Biochemist: The target is a bacterial polymerase nucleotidyl transferase domain-containing protein.

Target sequence: MASPGSETEKIITRYCEQLKKMGIVVEQTILFGSHARREAREGSDIDLVIVSSAFKDMSTRERLELLGIAAARLWQPIEALGYTPEESAHVEPATFLENIMQTGIPMG

Starting minibinder: SNELEAKRRHAENLVPLLHVLVQRYKYLVMVGASKKELRALLKTIEKLYNKIMKKSKYLTKKQVKFTKNFFRKFKKYAKKALAQ

This is the structural model for those sequences.
């Protein structure tokens, strides 16, 4: 199984800390994309799903924009998607999210 | 000096705004916004990027490289989105 390097884990930890400062307590993080497949190259995005109850009252647009601000503040190439625990627990078959939840790497 | 630090903070704070606009662009693509809307936002994003680059002397080398790479990847994404 592919696993991320320690530098990627450190970056993800800082990202979650930044999100917490912005009011988003991260309950689960799932790494996907090239870093999860051990195919990442210099400059490759760190693709994440962020699970948090704080997203309950946020639109898709608001979640994407907030997650982008956090990445920019850390100067890290993070591309994140945000879901509530309920959304991540009740994933429709044959969707992009189902694939991420099945094939991604849970991070701390 | 406090003036130099203020200029650094101003330049640095434009980068999160660039990221917000890029995420907004991606959201508009997701919901099927018109190519007219996408081109208009692209122009706004390009203007902001150029503004950031004019202030690049207040950014570190890593910050400039990060911002250039981010914008380059976005431009590739936008080219594909408008070609469809």

Structural biologist: All structures and effects on binding here are computed, so they are presumably sensible estimates, but none is a measurement.

Biochemist: How does the binder fare with Q23G and Y27F together?

Structural biologist: It ranks worse than the starting design, which remains our reference. Both positions lie in binder helix 1. Q23 rests against target L64 and E65, whereas glycine only grazes L64. F27 keeps the tyrosine's contacts with target T60 and R61. Elsewhere, binder H19 gains target G68 and binder F66 gains target A72, while binder R24 stops packing against target R61. Losing the glutamine side chain may be the cost, but neither replacement is isolated.

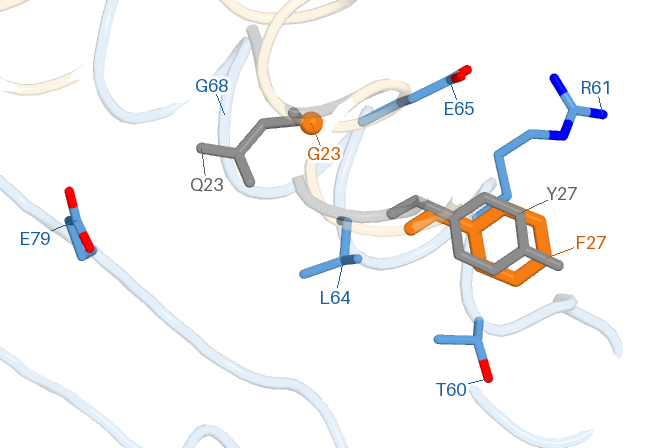
Q23G and Y27F near target T60, R61, L64 and E65, with old side chains gray, new ones orange and target residues blue. Each close-up shows one of several predicted models, with close polar atoms joined by dashes; the discussion ignores those that don't recur across predictions.

Biochemist: What about E12L, also in helix 1?

Structural biologist: That mutant is predicted to bind better and becomes the reference. Both glutamate and leucine lie against target W75, a loop residue. The partner is unchanged, so I infer that a nonpolar side chain suits the broad indole ring better than a carboxylate does.

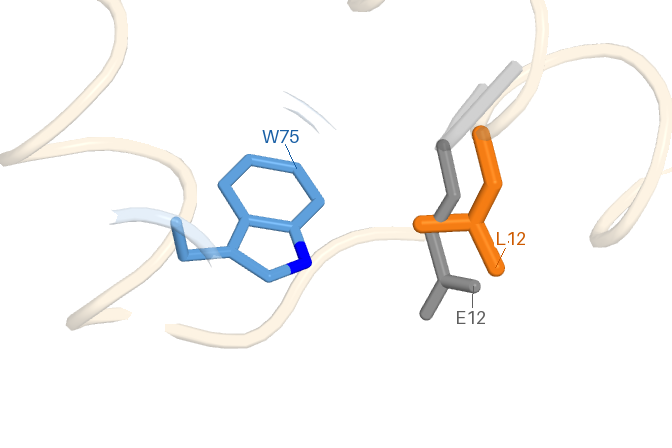
E12L beside target W75.

Biochemist: With L12 in place, what do Y27R and Q63S do?

Structural biologist: They rank far worse. In the reference, binder Y27 lies across target T60, R61 and L64, and Q63, in binder helix 3, touches target W75. The mutant cannot be placed reliably, so its contacts are unknown. Arginine might repel target R61, and serine might be too short to reach W75.

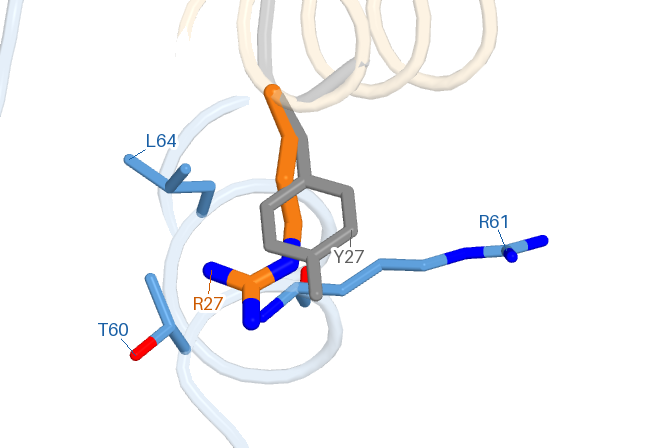
Y27R laid onto the reference's pose, with target T60, R61 and L64.

Biochemist: And H19N combined with Y27F?

Structural biologist: Predicted binding is weaker. H19, in binder helix 1, touches target A72. Asparagine keeps that contact, adds target G68 and hydrogen bonds to its backbone. F27 retains the tyrosine's partners. The contacts don't explain the decline, and although Y27F has now appeared in two poorer mutants, each carries another replacement.

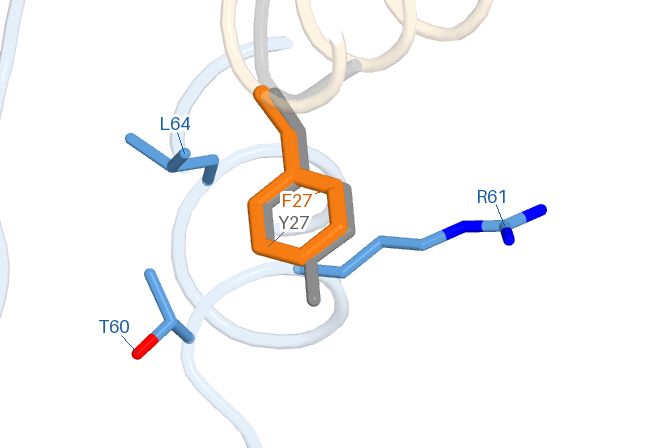
Y27F against target T60, R61 and L64.

Biochemist: What happens with R24I and F66Y?

Structural biologist: The pair is heavily disfavored by the calculation. In the reference, binder R24 makes a salt bridge with target E65 and lies against R61 despite their like charges. F66, in binder helix 3, nestles against the target loop of W75, Q76 and P77. No trustworthy arrangement emerges for the mutant. Isoleucine cannot form the bridge and tyrosine adds a hydroxyl to accommodate, so either could hurt.

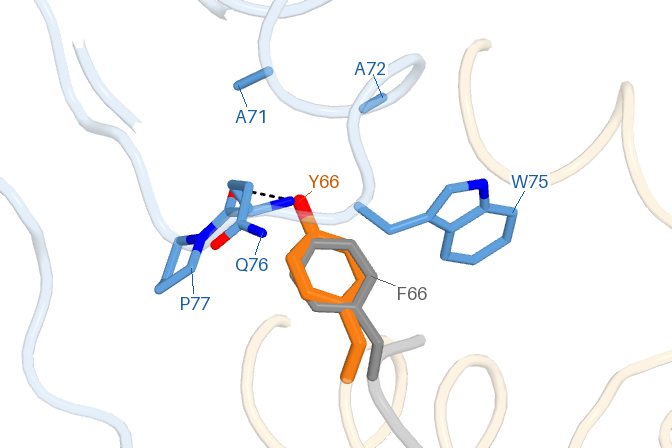
F66Y with target A71, A72, W75, Q76 and P77.

Biochemist: How about R24M alone?

Structural biologist: It is far inferior by the score, and its placement on the target is uncertain. Methionine is long and flexible like arginine, but has no charge to pair with target E65. This single replacement suggests that length alone is insufficient at binder position 24.

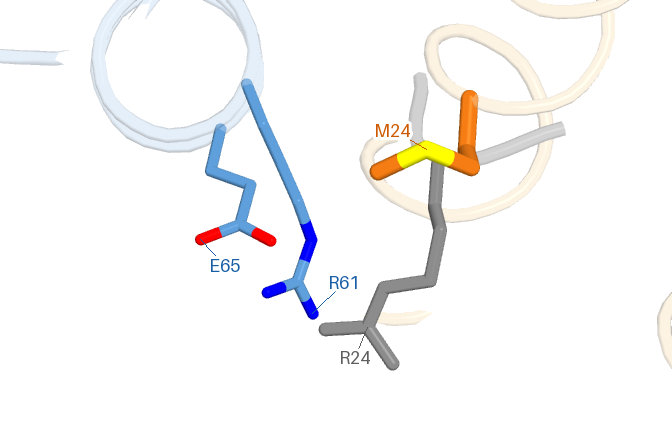
R24M near target R61 and E65.

Biochemist: Suppose the binder takes L12F and K26E.

Structural biologist: Then predicted binding is much weaker, with no dependable model of the complex. K26, in binder helix 1, normally forms a salt bridge with E79 on a target strand, and glutamate would put two negative charges together. That is a plausible cause, though the bulkier F12 might also fit poorly against target W75.

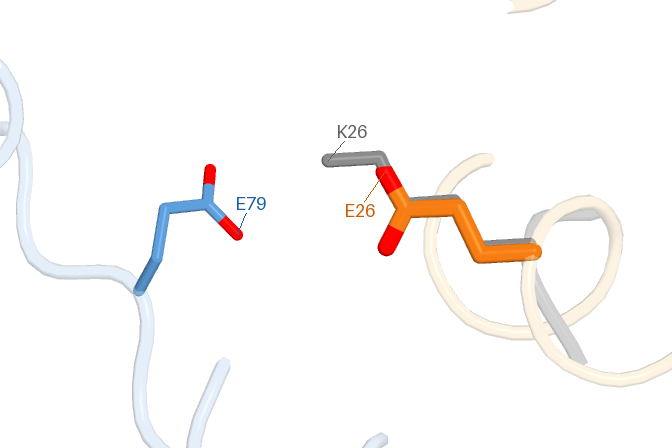
K26E opposite target E79.

Biochemist: What does V15A do?

Structural biologist: It ranks far worse. Valine, in binder helix 1, touches target W75, and alanine still does. Presumably the two missing methyl groups leave the ring less snugly covered, so keeping a contact need not mean keeping its quality.

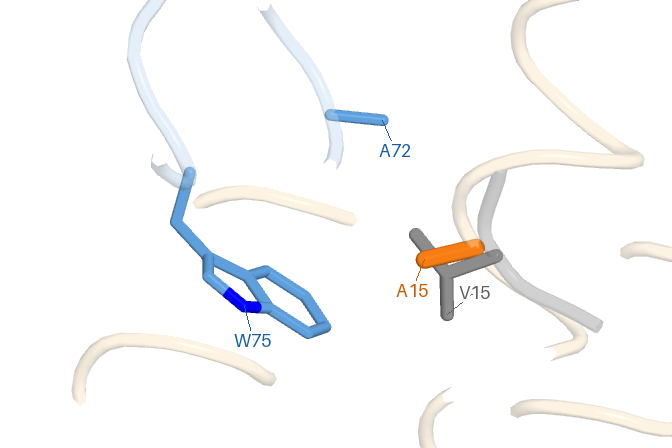
V15A beside target A72 and W75.

Biochemist: And F66M?

Structural biologist: That mutant is predicted to bind much worse. Methionine still reaches target W75 and Q76 but loses the phenylalanine's contact with P77. Aromatic rings often stack well against proline, and a flexible chain is probably a poor substitute for that flat face.

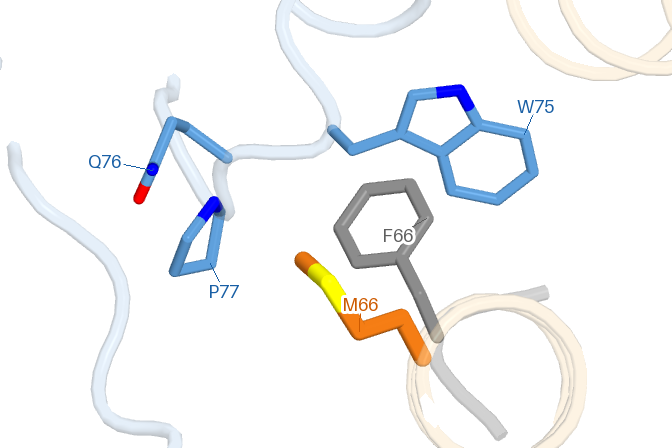
F66M at target W75, Q76 and P77.

Biochemist: What comes of A40K, in binder helix 2?

Structural biologist: It is favored by the calculation, so the reference now carries E12L and A40K. Neither alanine nor lysine makes a persistent contact with the target, which leaves the gain unexplained by the interface.

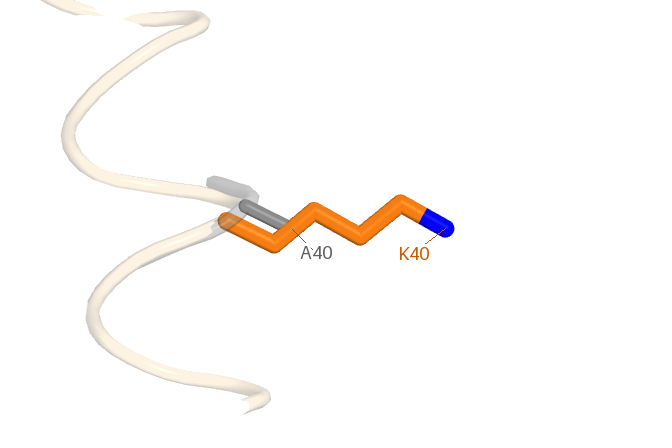
A40K, with no target residue close enough to be drawn.

Biochemist: On that background, how does F66L compare?

Structural biologist: It is far inferior by the score. Leucine retains only target W75, giving up Q76 and P77, and binder L12 loses its contact with W75 too. As with methionine, hydrophobic character seems insufficient without phenylalanine's shape and reach.

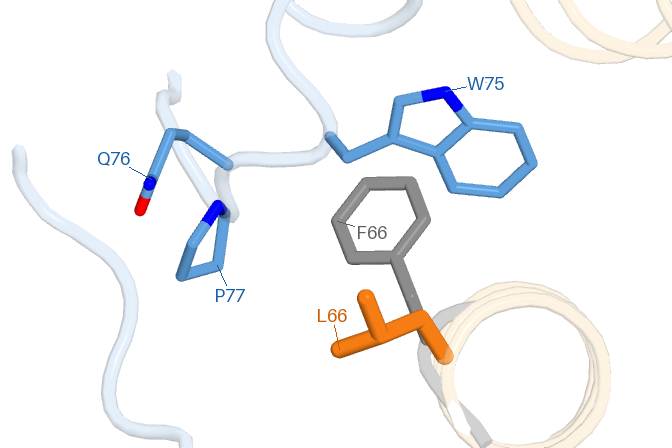
F66L alongside target W75, Q76 and P77.

Biochemist: What about K73T, further along binder helix 3?

Structural biologist: Predicted binding is far weaker. The lysine hydrogen bonds to the backbone of target G43 and forms a salt bridge with target D45, both in a loop. Threonine, short and uncharged, has no lasting contact with the target, so the binder apparently loses a polar anchor.

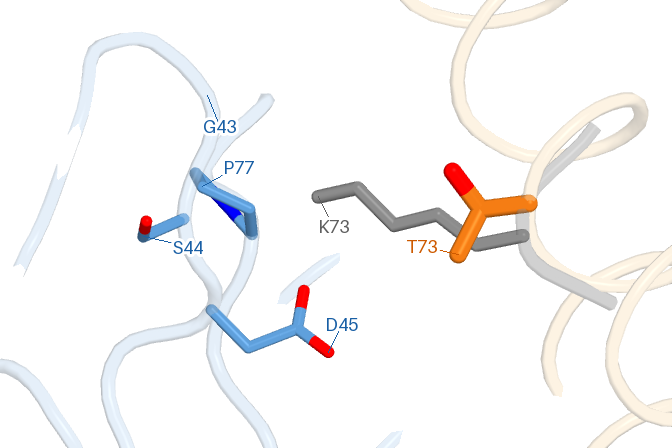
K73T near target G43, S44, D45 and P77.

Biochemist: How do P16V and L17K fare together?

Structural biologist: They rank better, and both join E12L and A40K in the reference. Binder P16 touches target A72, whereas valine meets I69 in the same helical stretch. Binder position 17 has no stable target contact before or after. Valine offers a nonpolar partner for isoleucine, and removing proline may make helix 1 more regular, but the credit cannot be divided between the replacements.

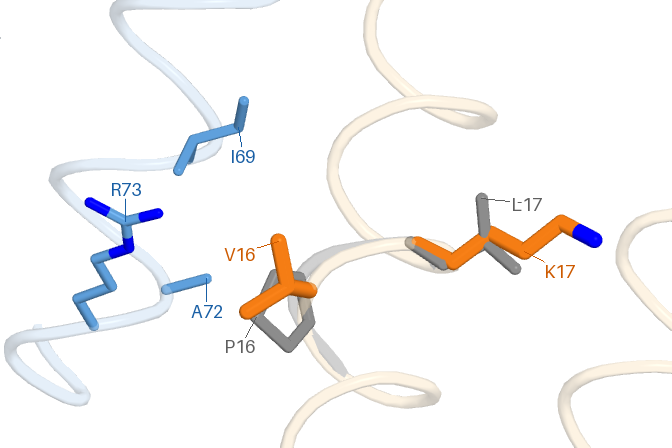
P16V and L17K with target I69, A72 and R73.

Biochemist: What does R24I do on its own?

Structural biologist: It is strongly disfavored by the calculation. Isoleucine still lies against target R61 and E65, but the salt bridge is gone, and binder Q23 also loses touch with E65. Together with R24M, this points to a need for charge pairing at this spot.

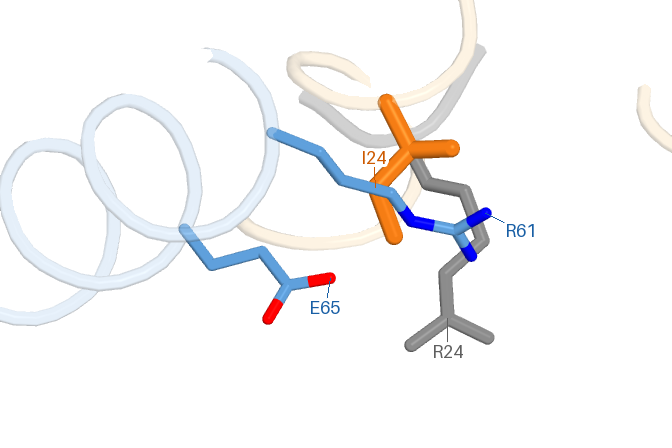
R24I beside target R61 and E65.

Biochemist: How does Q63L fare?

Structural biologist: It ranks far worse. Binder Q63 rests against target W75, but the leucine mutant cannot be positioned with any certainty, so there are no new contacts to explain the loss. Leucine helps at binder position 12, beside the same tryptophan, yet that preference apparently does not extend all around the ring. Glutamine's combination of length and a polar tip may matter here.

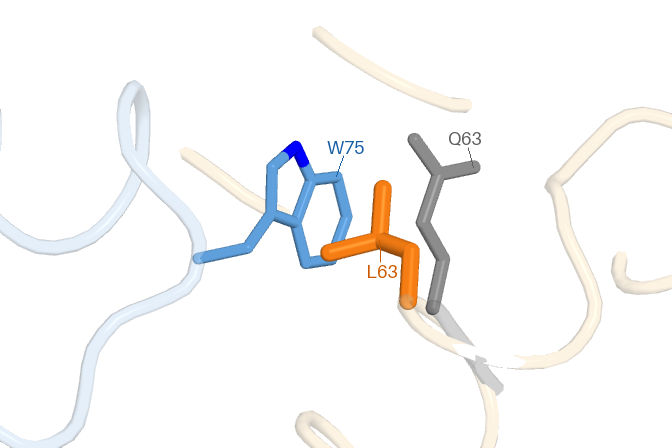
Q63L laid onto the reference's pose, beside target W75.

Biochemist: What happens with H19F and F66D?

Structural biologist: Predicted binding is much weaker. In the reference, binder H19 touches target A72 and binder F66 covers target W75, Q76 and P77, while the mutant has no reliable placement. Aspartate puts a small charged group where the ring sits. The single replacements at 66 make that a likely cause, and the effect of H19F remains unknown.

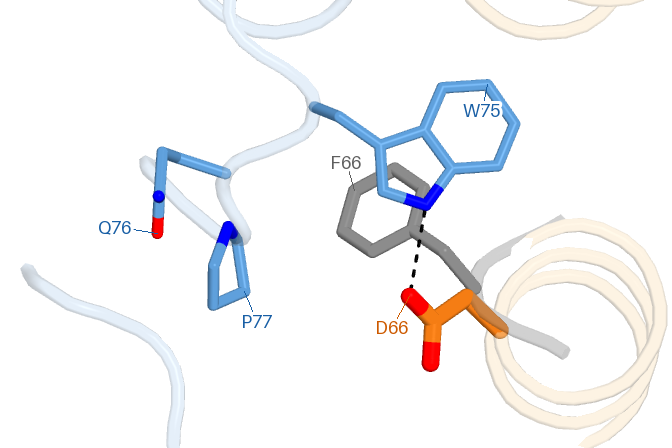
F66D near target W75, Q76 and P77.

Biochemist: And L12K with R24E?

Structural biologist: This mutant is predicted to bind worse. Binder K12 stays against target W75, as leucine does. Binder E24 trades the salt bridge to target E65 for one to target R61, and binder Q23 again loses E65. The decline is smaller than with the uncharged replacements at 24, perhaps because the new bridge partly compensates, although L12K clouds the comparison.

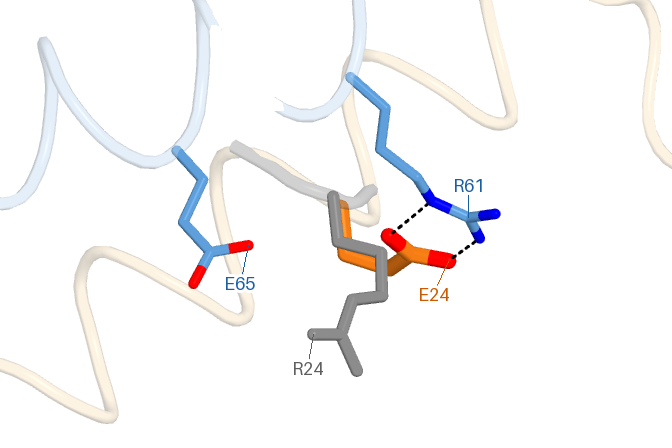
R24E with target R61 and E65.

Biochemist: What about V16I with Y27E?

Structural biologist: That mutant ranks about the same, so the reference stays as it is. Binder I16 keeps valine's contact with target I69 and adds A72. Binder E27 lies across target T60, R61 and L64, like the tyrosine, and also forms a salt bridge with R61. The extra contacts bring no net gain. Both replacements may be neutral, or one may offset the other.

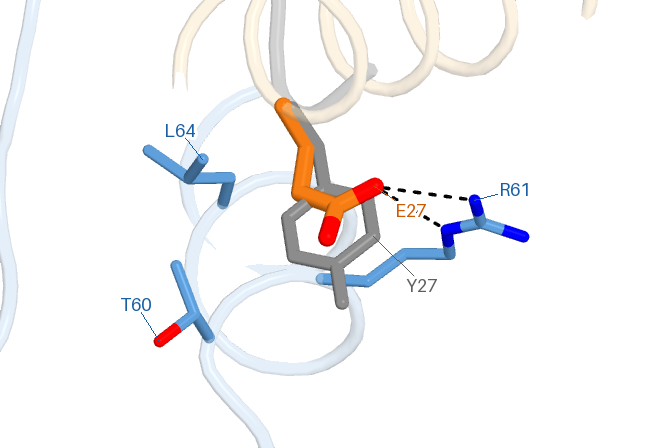
Y27E against target T60, R61 and L64.

Biochemist: Which design is best overall?

Structural biologist: The one carrying E12L, P16V, L17K and A40K. It ranks far better than the starting design, and its interface is predicted with confidence.

Final minibinder: SNELEAKRRHALNLVVKLHVLVQRYKYLVMVGASKKELRKLLKTIEKLYNKIMKKSKYLTKKQVKFTKNFFRKFKKYAKKALAQ

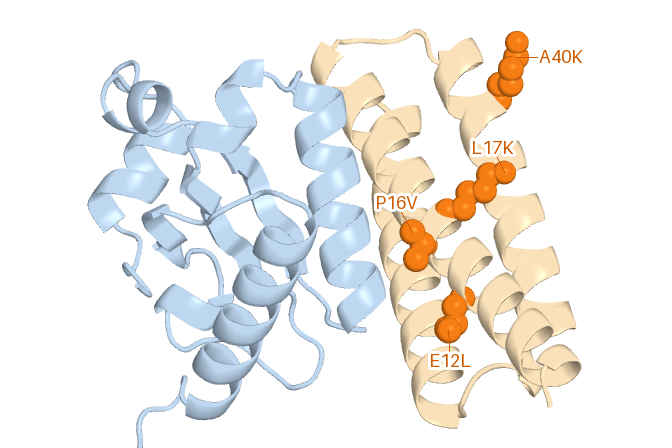
The whole final complex, with the target pale blue, the binder pale orange and the side chains that differ from the start as orange spheres.

Biochemist: So what does this target want from a binder?

Structural biologist: The predictions favor a close nonpolar fit around target W75, supplied by binder L12, V15 and F66. Phenylalanine at 66 also reaches target Q76 and P77, and neither leucine nor methionine can stand in for it. Shrinking binder V15 to alanine is disfavored, as is exchanging the polar Q63 for leucine.

They also favor keeping three positive binder side chains opposite acidic partners: R24 with target E65, K73 with target D45, and K26 with target E79. Uncharged replacements at 24 and 73 are very costly on their own, whereas the case against a negative charge at 26 rests on a double mutant.

Along the target's helical surface, the preferred binder keeps H19, V20, Q23 and Y27, with valine at 16 against target I69. Those preferences are less certain, because V20 is never varied and the others change only in pairs, with I16 and E27 tolerated together. The lysines at binder positions 17 and 40 belong to the best design without making lasting target contacts. Above all, the predictions favor preserving the salt bridges and the fit at the tryptophan loop over simply adding hydrophobic side chains.